User: A lone tryptophan sits in a loop of the addiction module toxin RelE, at the site this nanobody faces. The target is: MRVEYDPDFLKQLKKLDVRIRNRFKKVIIIFSKDPNNSVLNNHKLKDEWVGYRSIDVTNDYRAIYEEVKVGNETFAYFSAFGTHEELYSSIN

The starting nanobody is: QVQLVESGGGLVQAGGSLRLSCAASGFTILFLAMYWYRQAPGKEREWVAAITFSGDEIEYADSVKGRFTISRDNAKNTVYLQMNSLKPEDTAVYYCYVNKQNKYWGQGTQVTVSA

Predicted starting complex, target first:
């Protein structure tokens, strides 16, 4: 699975503790080889995130992406990174 | 500066049609899901429709399914909501919304459906 990143996703990742960034680097290698690997807990999202998927990076940190289809190719576009609470707070 | 600007609202008789537009600026809608919400007087804001980048996943609230159609023109950085068979209960301010690292709302456009 080829991966691409939203600029704001990358800005968020740069602000975080190096331990979290290093964990993401390991997780994305697993994801690129097999996005269905069970350790990722890869699943479709609902409600305010309909159309997106989530993977686990740590016990609390998640990376959110869309499967983008262009011609015969599919790639993952990562657009949000945060804790479960940060990402799934109510729309207001 | 990220902006979403809705347009196309107005007054229409029940059974009529309107087409809403949402122009995005300061970011591209490429590779992002886009959403319409609405808020009637005295009610909480409610989800109406969602569309993925490829358009292969489109969802509607049950109250509008079969009457409303969400679409997008990625080259124009714009999302649309075609509203047919309008009812008085569709009267609301309609908002465009994007959910990414940050959440962004448009200013809204008023839709009023008279009996």
């Amino acid at each position: 699975m080829r991966v691409e990143y939203d600029p704001d996703f990358l800005k968020q990742l740069k602000k975080l503790d190096v331990r979290i960034r290093n964990r993401f680097k390991k997780v994305i290698i697993i994801f690129s080889k097999d996005p269905n690997n069970s350790v990722l807990n890869n699943h479709k999202l609902k409600d305010e995130w309909v159309g997106y998927r989530s993977i686990d990076v740590t016990n609390d940190y998640r990376a959110i992406y869309e499967e983008v289809k262009v011609g015969n190719e599919t790639f993952a576009y990562f657009s949000a990174f945060g804790t479960h609470e940060e990402l799934y707070s109510s729309i207001n | 500066q990220v902006q979403l600007v809705e347009s196309g609202g107005g007054l229409v008789q029940a059974g009529g049609s309107l087409r809403l537009s949402c122009a995005a600026s300061g970011f591209t809608i490429l590779f992002l899901a886009m959403y319409w919400y609405r808020q009637a007087p005295g009610k909480e804001r409610e989800w109406v429709a969602a569309i993925t980048f490829s358009g292969d996943e489109i969802e509607y609230a049950d109250s509008v399914k079969g009457r409303f159609t969400i679409s997008r023109d990625n080259a124009k950085n714009t999302v649309y909501l075609q509203m047919n068979s309008l009812k008085p209960e569709d009267t609301a301010v309609y908002y465009c919304y994007v959910n990414k690292q940050n959440k962004y709302w448009g200013q809204g456009t008023q839709v009023t459906v008279s009996a």

How are edits judged?

Model: Structures and binding effects alike are computed, not measured. Each variant is compared with the baseline, the best design so far. Edited residues are the nanobody's and their partners the target's, numbered sequentially along each chain rather than by an antibody scheme.

User: Ala33 in CDR1 makes backbone hydrogen bonds to Tyr52 and Glu66. Asn99 in CDR3 contacts Glu48, Trp49 and Tyr52. Is A33P/N99R tighter or looser?

Model: Predicted tighter, so it becomes the baseline. Pro33 trades those bonds for packing on Gly51, Tyr52 and Glu66. Arg99 adds a salt bridge to Glu48 and a bond to Leu87's backbone. Either edit could be responsible.

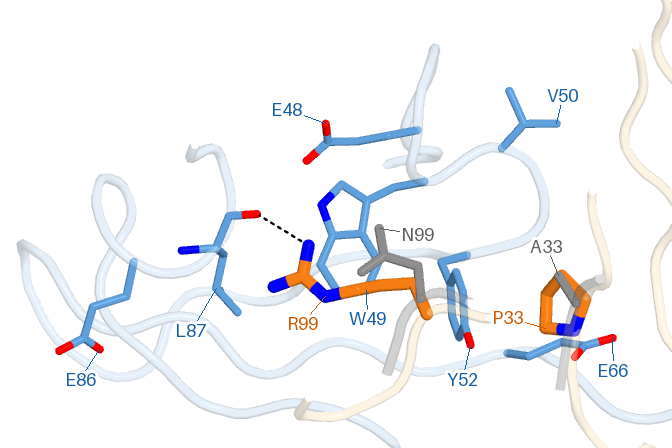
A33P/N99R near Glu48, Trp49 and Tyr52, with old side chains gray, new ones orange and target residues blue. The close-ups each come from a single predicted structure, whose polar contacts are dashed; a bond that most other predictions lack is treated as absent in the text.

User: Tyr35 lies against Glu48 and Val50, and Asp56 in CDR2 pairs with Lys69. Should Y35R/D56N go into affinity maturation?

Model: No, predicted binding falls sharply. Arg35 still bonds to the loop's backbone, but Asn56 has no stable partner. Losing the ring or the charge pair could explain it.

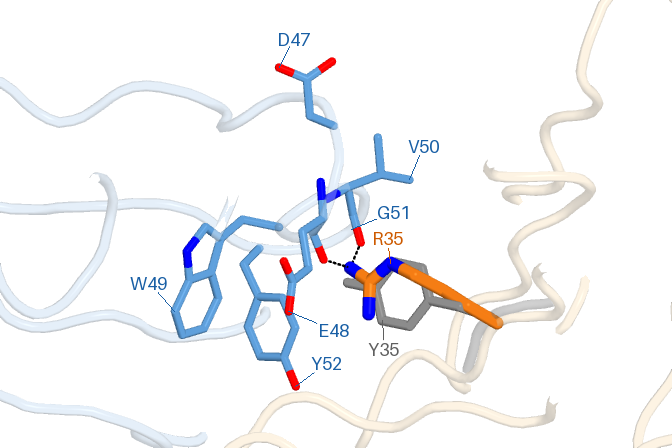
Y35R beside Glu48, Trp49 and Val50.

User: Phe31 rests on Val68, Phe75 and Tyr77, while Thr52 grazes Gly51 and Glu66. True or false: F31W/T52Y boosts affinity.

Model: False; modelled affinity drops steeply. Trp31 also reaches Val70, and the nanobody's Tyr52 meets Val50 and Gly51, but its Phe53 loses a backbone bond to Glu66. The added bulk may displace neighbours.

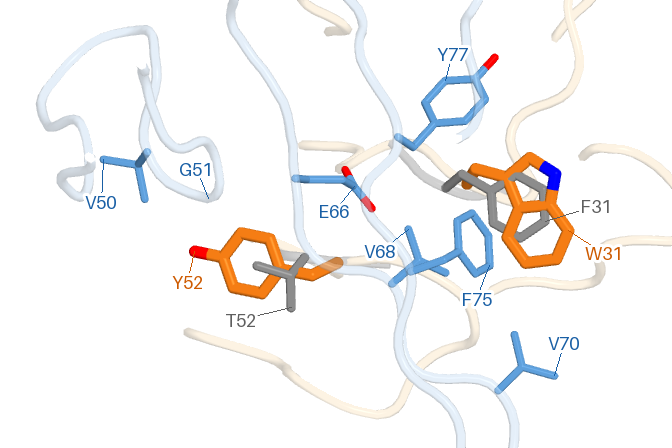
F31W/T52Y with Val50, Gly51, Val68 and Phe75.

User: Ile29 in CDR1 has no lasting contact. Does I29N compromise recognition?

Model: No, predicted recognition improves, and this becomes the baseline. Asn29 hydrogen-bonds to Tyr77, and the nanobody's Leu32 gains a backbone bond to Glu66. The polar side chain probably helps anchor CDR1.

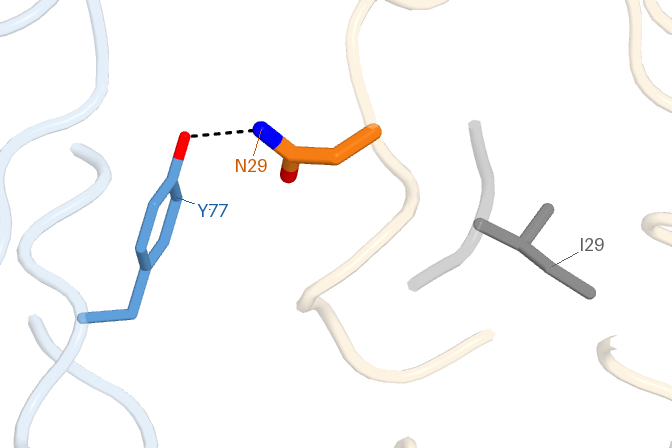
I29N beside Tyr77, with the old binder overlaid on the new pose.

User: Thr28 also lacks a stable partner. Is T28S tighter or looser?

Model: Neither; computed affinity is about level, and the baseline stays. Ser28 is equally unengaged, so the methyl group seems dispensable.

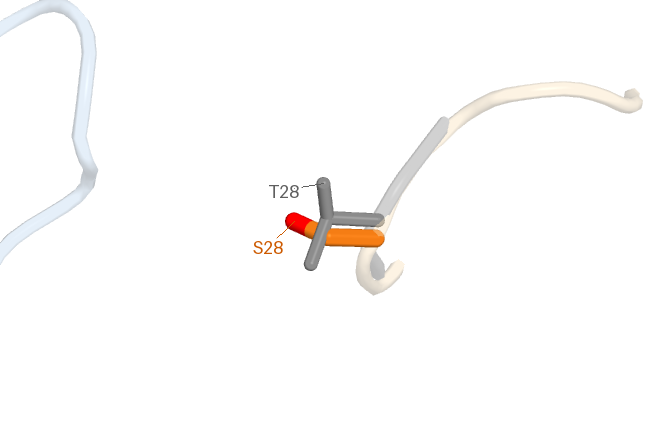
T28S, with no target residue near enough to draw.

User: Pro33 sits on Gly51, Tyr52 and Glu66, Tyr35 grips Glu48 and Val50, and Glu59 touches Val50. Should P33R/Y35A/E59L go forward?

Model: No, it is predicted to undermine binding. Arg33 bonds to the backbone of Glu48 and Val50, and Leu59 still touches Val50, but Ala35 reaches nothing. Arginine may be a poor stand-in for the missing tyrosine, though the edits are not separated.

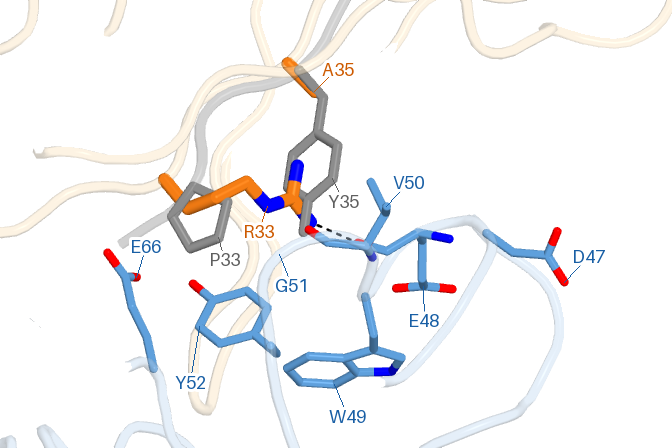
P33R/Y35A near Glu48, Val50 and Tyr52.

User: Phe53 leans on Val68, its backbone bonded to Glu66. True or false: F53R raises affinity.

Model: False; predicted affinity plunges. Arg53 gains a salt bridge to Glu66, but the nanobody's Phe31 leaves Val68 and Phe75, and its Asn29 releases Tyr77. A ring here probably supports the neighbouring hydrophobic cluster.

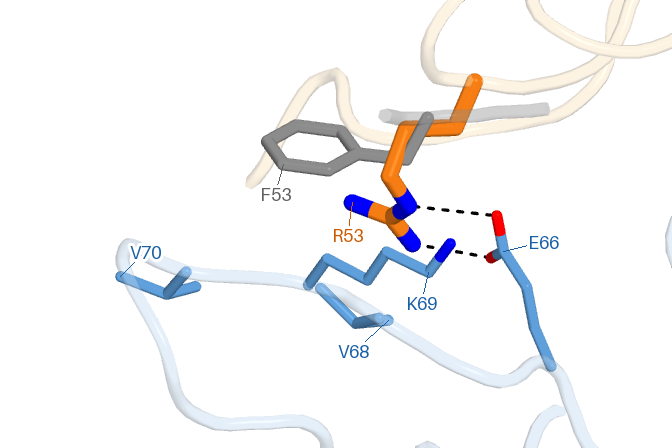
F53R beside Glu66 and Val68.

User: Tyr97 brushes Glu48, and Lys100 pairs with Asp6 and Asp8 while touching Ser79. Does Y97L/K100V compromise recognition?

Model: Yes, modelled recognition suffers. Leu97 has no stable partner, and Val100 keeps only Ser79. Leaving the aspartates without a positive charge is the likely cost.

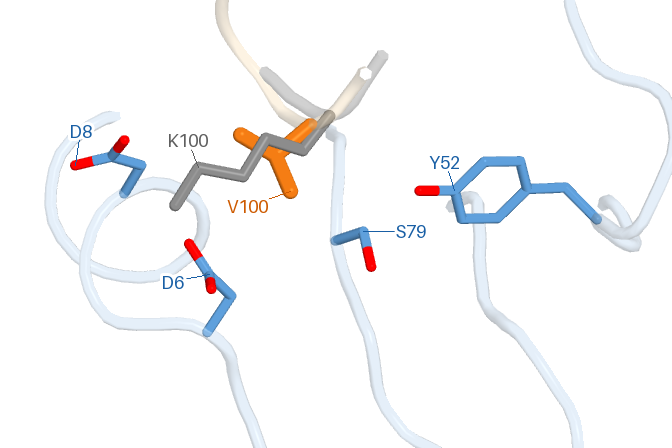
K100V near Asp6, Asp8 and Ser79.

User: Is Y97L alone, replacing that light touch on Glu48, tighter or looser?

Model: Neither; predicted affinity roughly matches the baseline, which stays. Leu97 again sits idle, pointing to K100V as the source of the previous loss.

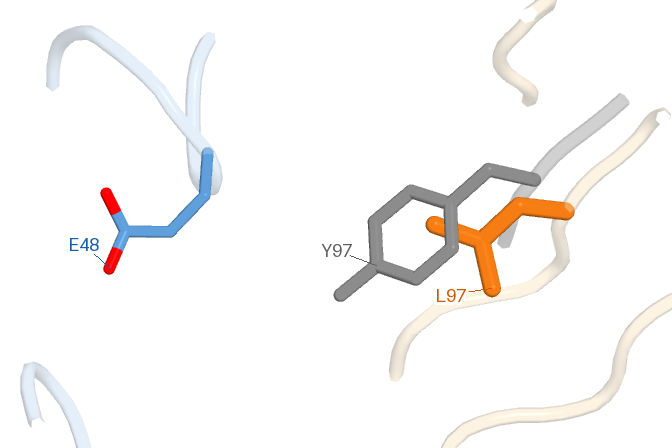
Y97L near Glu48.

User: Thr52 touches Gly51, and Arg99 pairs with Glu48 while lying on Trp49. Should T52S/R99Y go into maturation?

Model: No, computed binding is much weaker. Ser52 only skims the target. Tyr99 contacts Trp49, Ala80, Leu87 and Ser90 but forfeits the salt bridge. That packing may not repay the lost charge, although T52S could contribute.

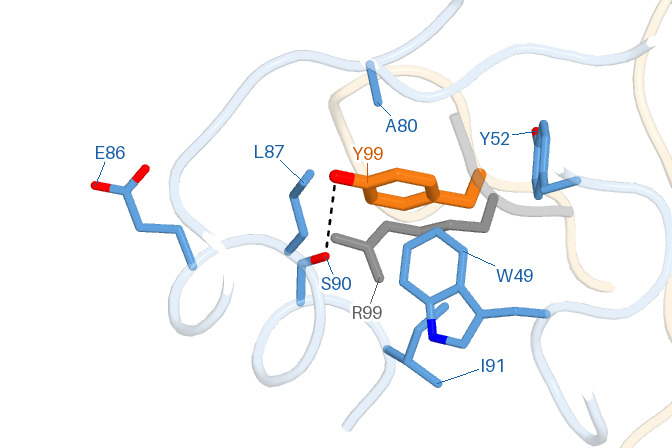
R99Y among Trp49, Ala80, Leu87 and Ser90.

User: Phe31 covers Val68, Phe75 and Tyr77, and Asp56 pairs with Lys69. True or false: F31L/D56E boosts affinity.

Model: False; predicted affinity stays level, so neither is adopted. Leu31 and Glu56 keep the same partners, suggesting that a sizeable hydrophobe and an acid suffice.

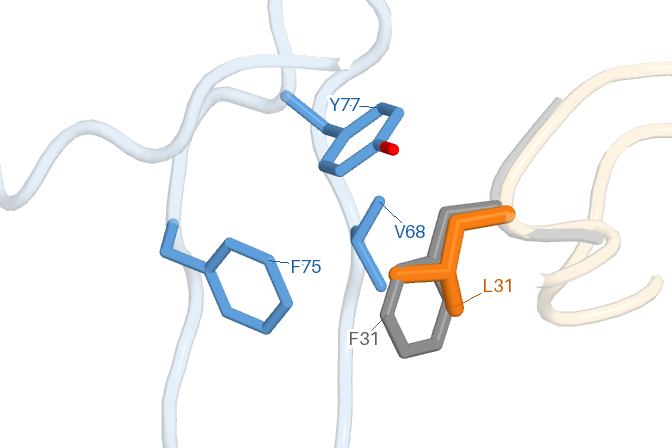
F31L against Val68, Phe75 and Tyr77.

User: Leu32 bonds to Glu66 through its backbone. Does L32I compromise recognition?

Model: No, modelled recognition is unaffected, and the baseline stays. Ile32 exchanges that bond for packing on Tyr52 and Tyr77, apparently an even trade.

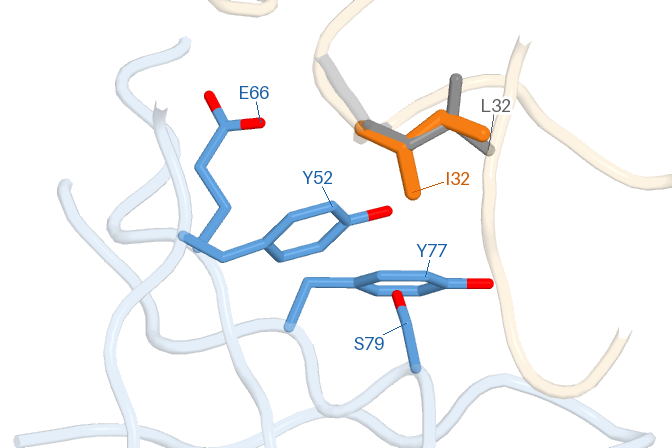
L32I near Tyr52, Glu66 and Tyr77.

User: Ser54 grazes Glu66 and Lys69, and Tyr104 grazes Asp8. Is S54R/Y104M tighter or looser?

Model: Far looser, by prediction. Met104 has no lasting contact, and Arg54 presses against Lys69, which loses its salt bridge with the nanobody's Asp56. Like charges may be clashing, though Y104M could share the blame.

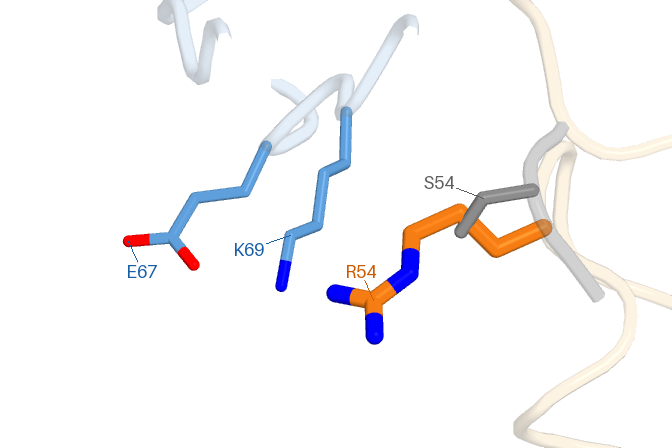
S54R beside Glu67 and Lys69.

User: Phe31 lies on Val68, Phe75 and Tyr77. Gln101 touches Asp8, Gln12 and Ala80, and bonds to the backbone of Ser79 and Phe81. Should F31V/Q101V go forward?

Model: No, predicted binding weakens. Val31 reaches only Tyr77, and Val101 keeps Gln12 and Ala80 without the hydrogen bonds. Valine may be too short at either position.

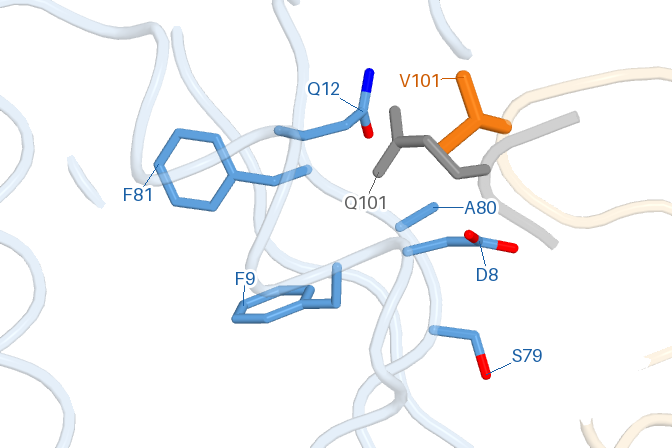
Q101V near Gln12, Ser79 and Phe81.

User: Pro33 nestles against Gly51, Tyr52 and Glu66. True or false: P33R alone raises affinity.

Model: False; computed affinity goes down. Arg33 pairs with Glu66 and bonds to Gly51's backbone, but the nanobody's Tyr35 lets go of Glu48 and its Leu32 of Glu66. A compact residue seems to fit better.

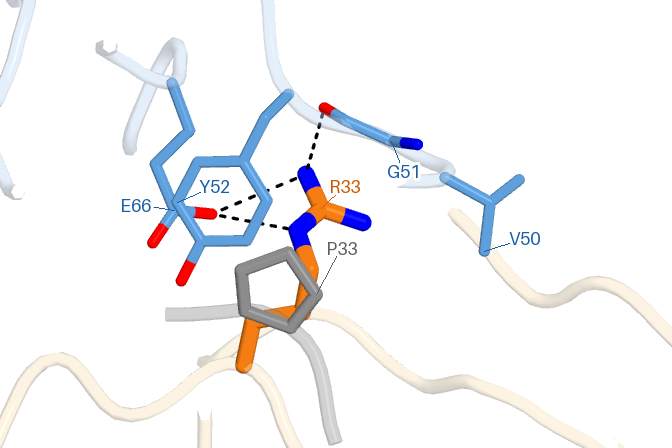
P33R beside Gly51, Tyr52 and Glu66.

User: Asn29 bonds to Tyr77, Phe31 covers the Val68 patch, and Tyr97 skims Glu48. Does N29F/F31W/Y97R compromise recognition?

Model: Yes, predicted recognition declines. Trp31 keeps the same partners, while Phe29 and Arg97 find none. The lost bond to Tyr77 is a plausible cause, but it is not isolated.

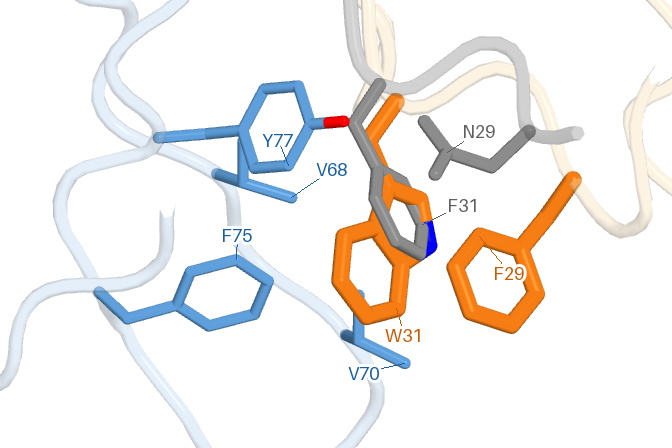
N29F/F31W near Val68, Phe75 and Tyr77.

User: Leu32 and Phe53 make backbone bonds to Glu66, Phe53 also touches Val68, and Lys100 pairs with Asp6 and Asp8. Is L32N/F53Y/K100R tighter or looser?

Model: Predicted tighter, making it the baseline. Asn32 hydrogen-bonds to Tyr52 and Ser79, Tyr53 stays on Val68, and Arg100 pairs with Asp6. The Glu66 bonds go, and the nanobody's Asn29 now holds Tyr77 by a backbone bond. Asn32's new bonds may help, but no single edit can take credit.

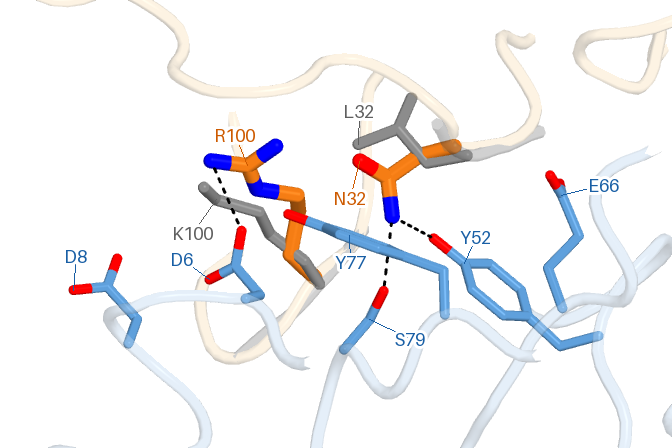
L32N/K100R near Asp6, Tyr52 and Ser79.

User: Asn29 both bonds to and lies against Tyr77. Should N29I go into maturation?

Model: No, predicted binding is far weaker. Ile29 loses hold of Tyr77, and the nanobody's Asn32 loses its bonds to Tyr52 and Ser79. Asparagine probably positions this stretch of CDR1.

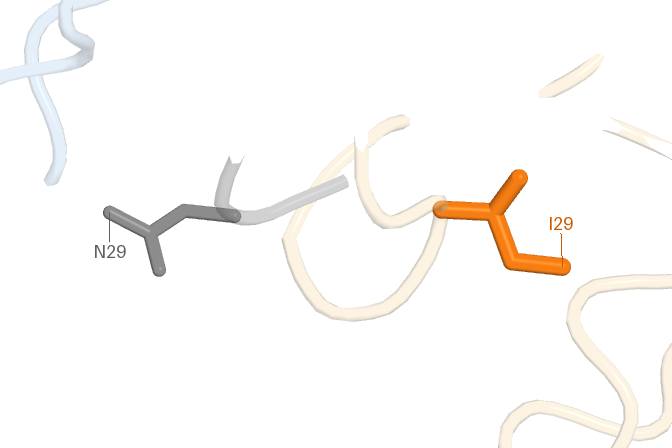
N29I with the old binder overlaid on the new pose and no target residue near enough to draw.

User: Which design comes out best?

Model: The one carrying I29N/L32N/A33P/F53Y/N99R/K100R, with a confidently modelled interface and predicted binding far better than the start's: QVQLVESGGGLVQAGGSLRLSCAASGFTNLFNPMYWYRQAPGKEREWVAAITYSGDEIEYADSVKGRFTISRDNAKNTVYLQMNSLKPEDTAVYYCYVRRQNKYWGQGTQVTVSA

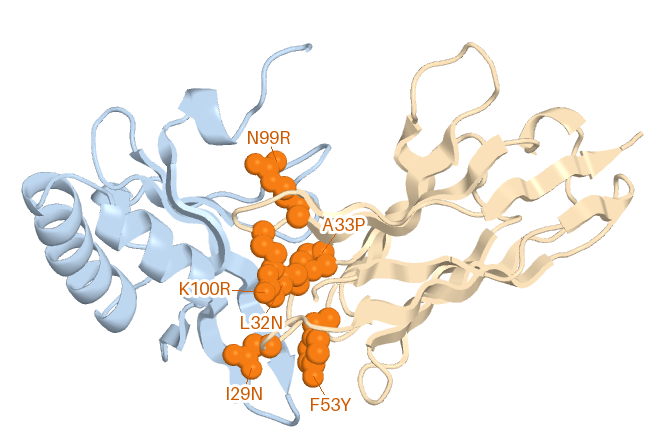
The final complex, with the target pale blue, the nanobody pale orange and changed side chains as orange spheres.

User: What does this target want from a binder?

Model: In CDR1, the predictions favor asparagine at 29 against the target's Tyr77, phenylalanine or leucine at 31 on its hydrophobic patch, and compact proline at 33. Asparagine suits 32, bonding to the target's Tyr52 and Ser79, and tyrosine suits 35, along the Glu48 to Val50 loop.

In CDR2, they favor threonine at 52, an aromatic ring at 53 over the target's Val68, and an acid at 56 facing its Lys69. In CDR3, they favor arginine at 99 for the target's Glu48 and Trp49, a positive charge at 100 for its Asp6, and glutamine at 101 for the backbone of its Ser79 and Phe81. Several of these preferences rest on combined edits.

They disfavor hydrophobes at 29, arginine at 33 or 53 despite the salt bridges it can form, and possibly bulk at 52 or positive charge at 54.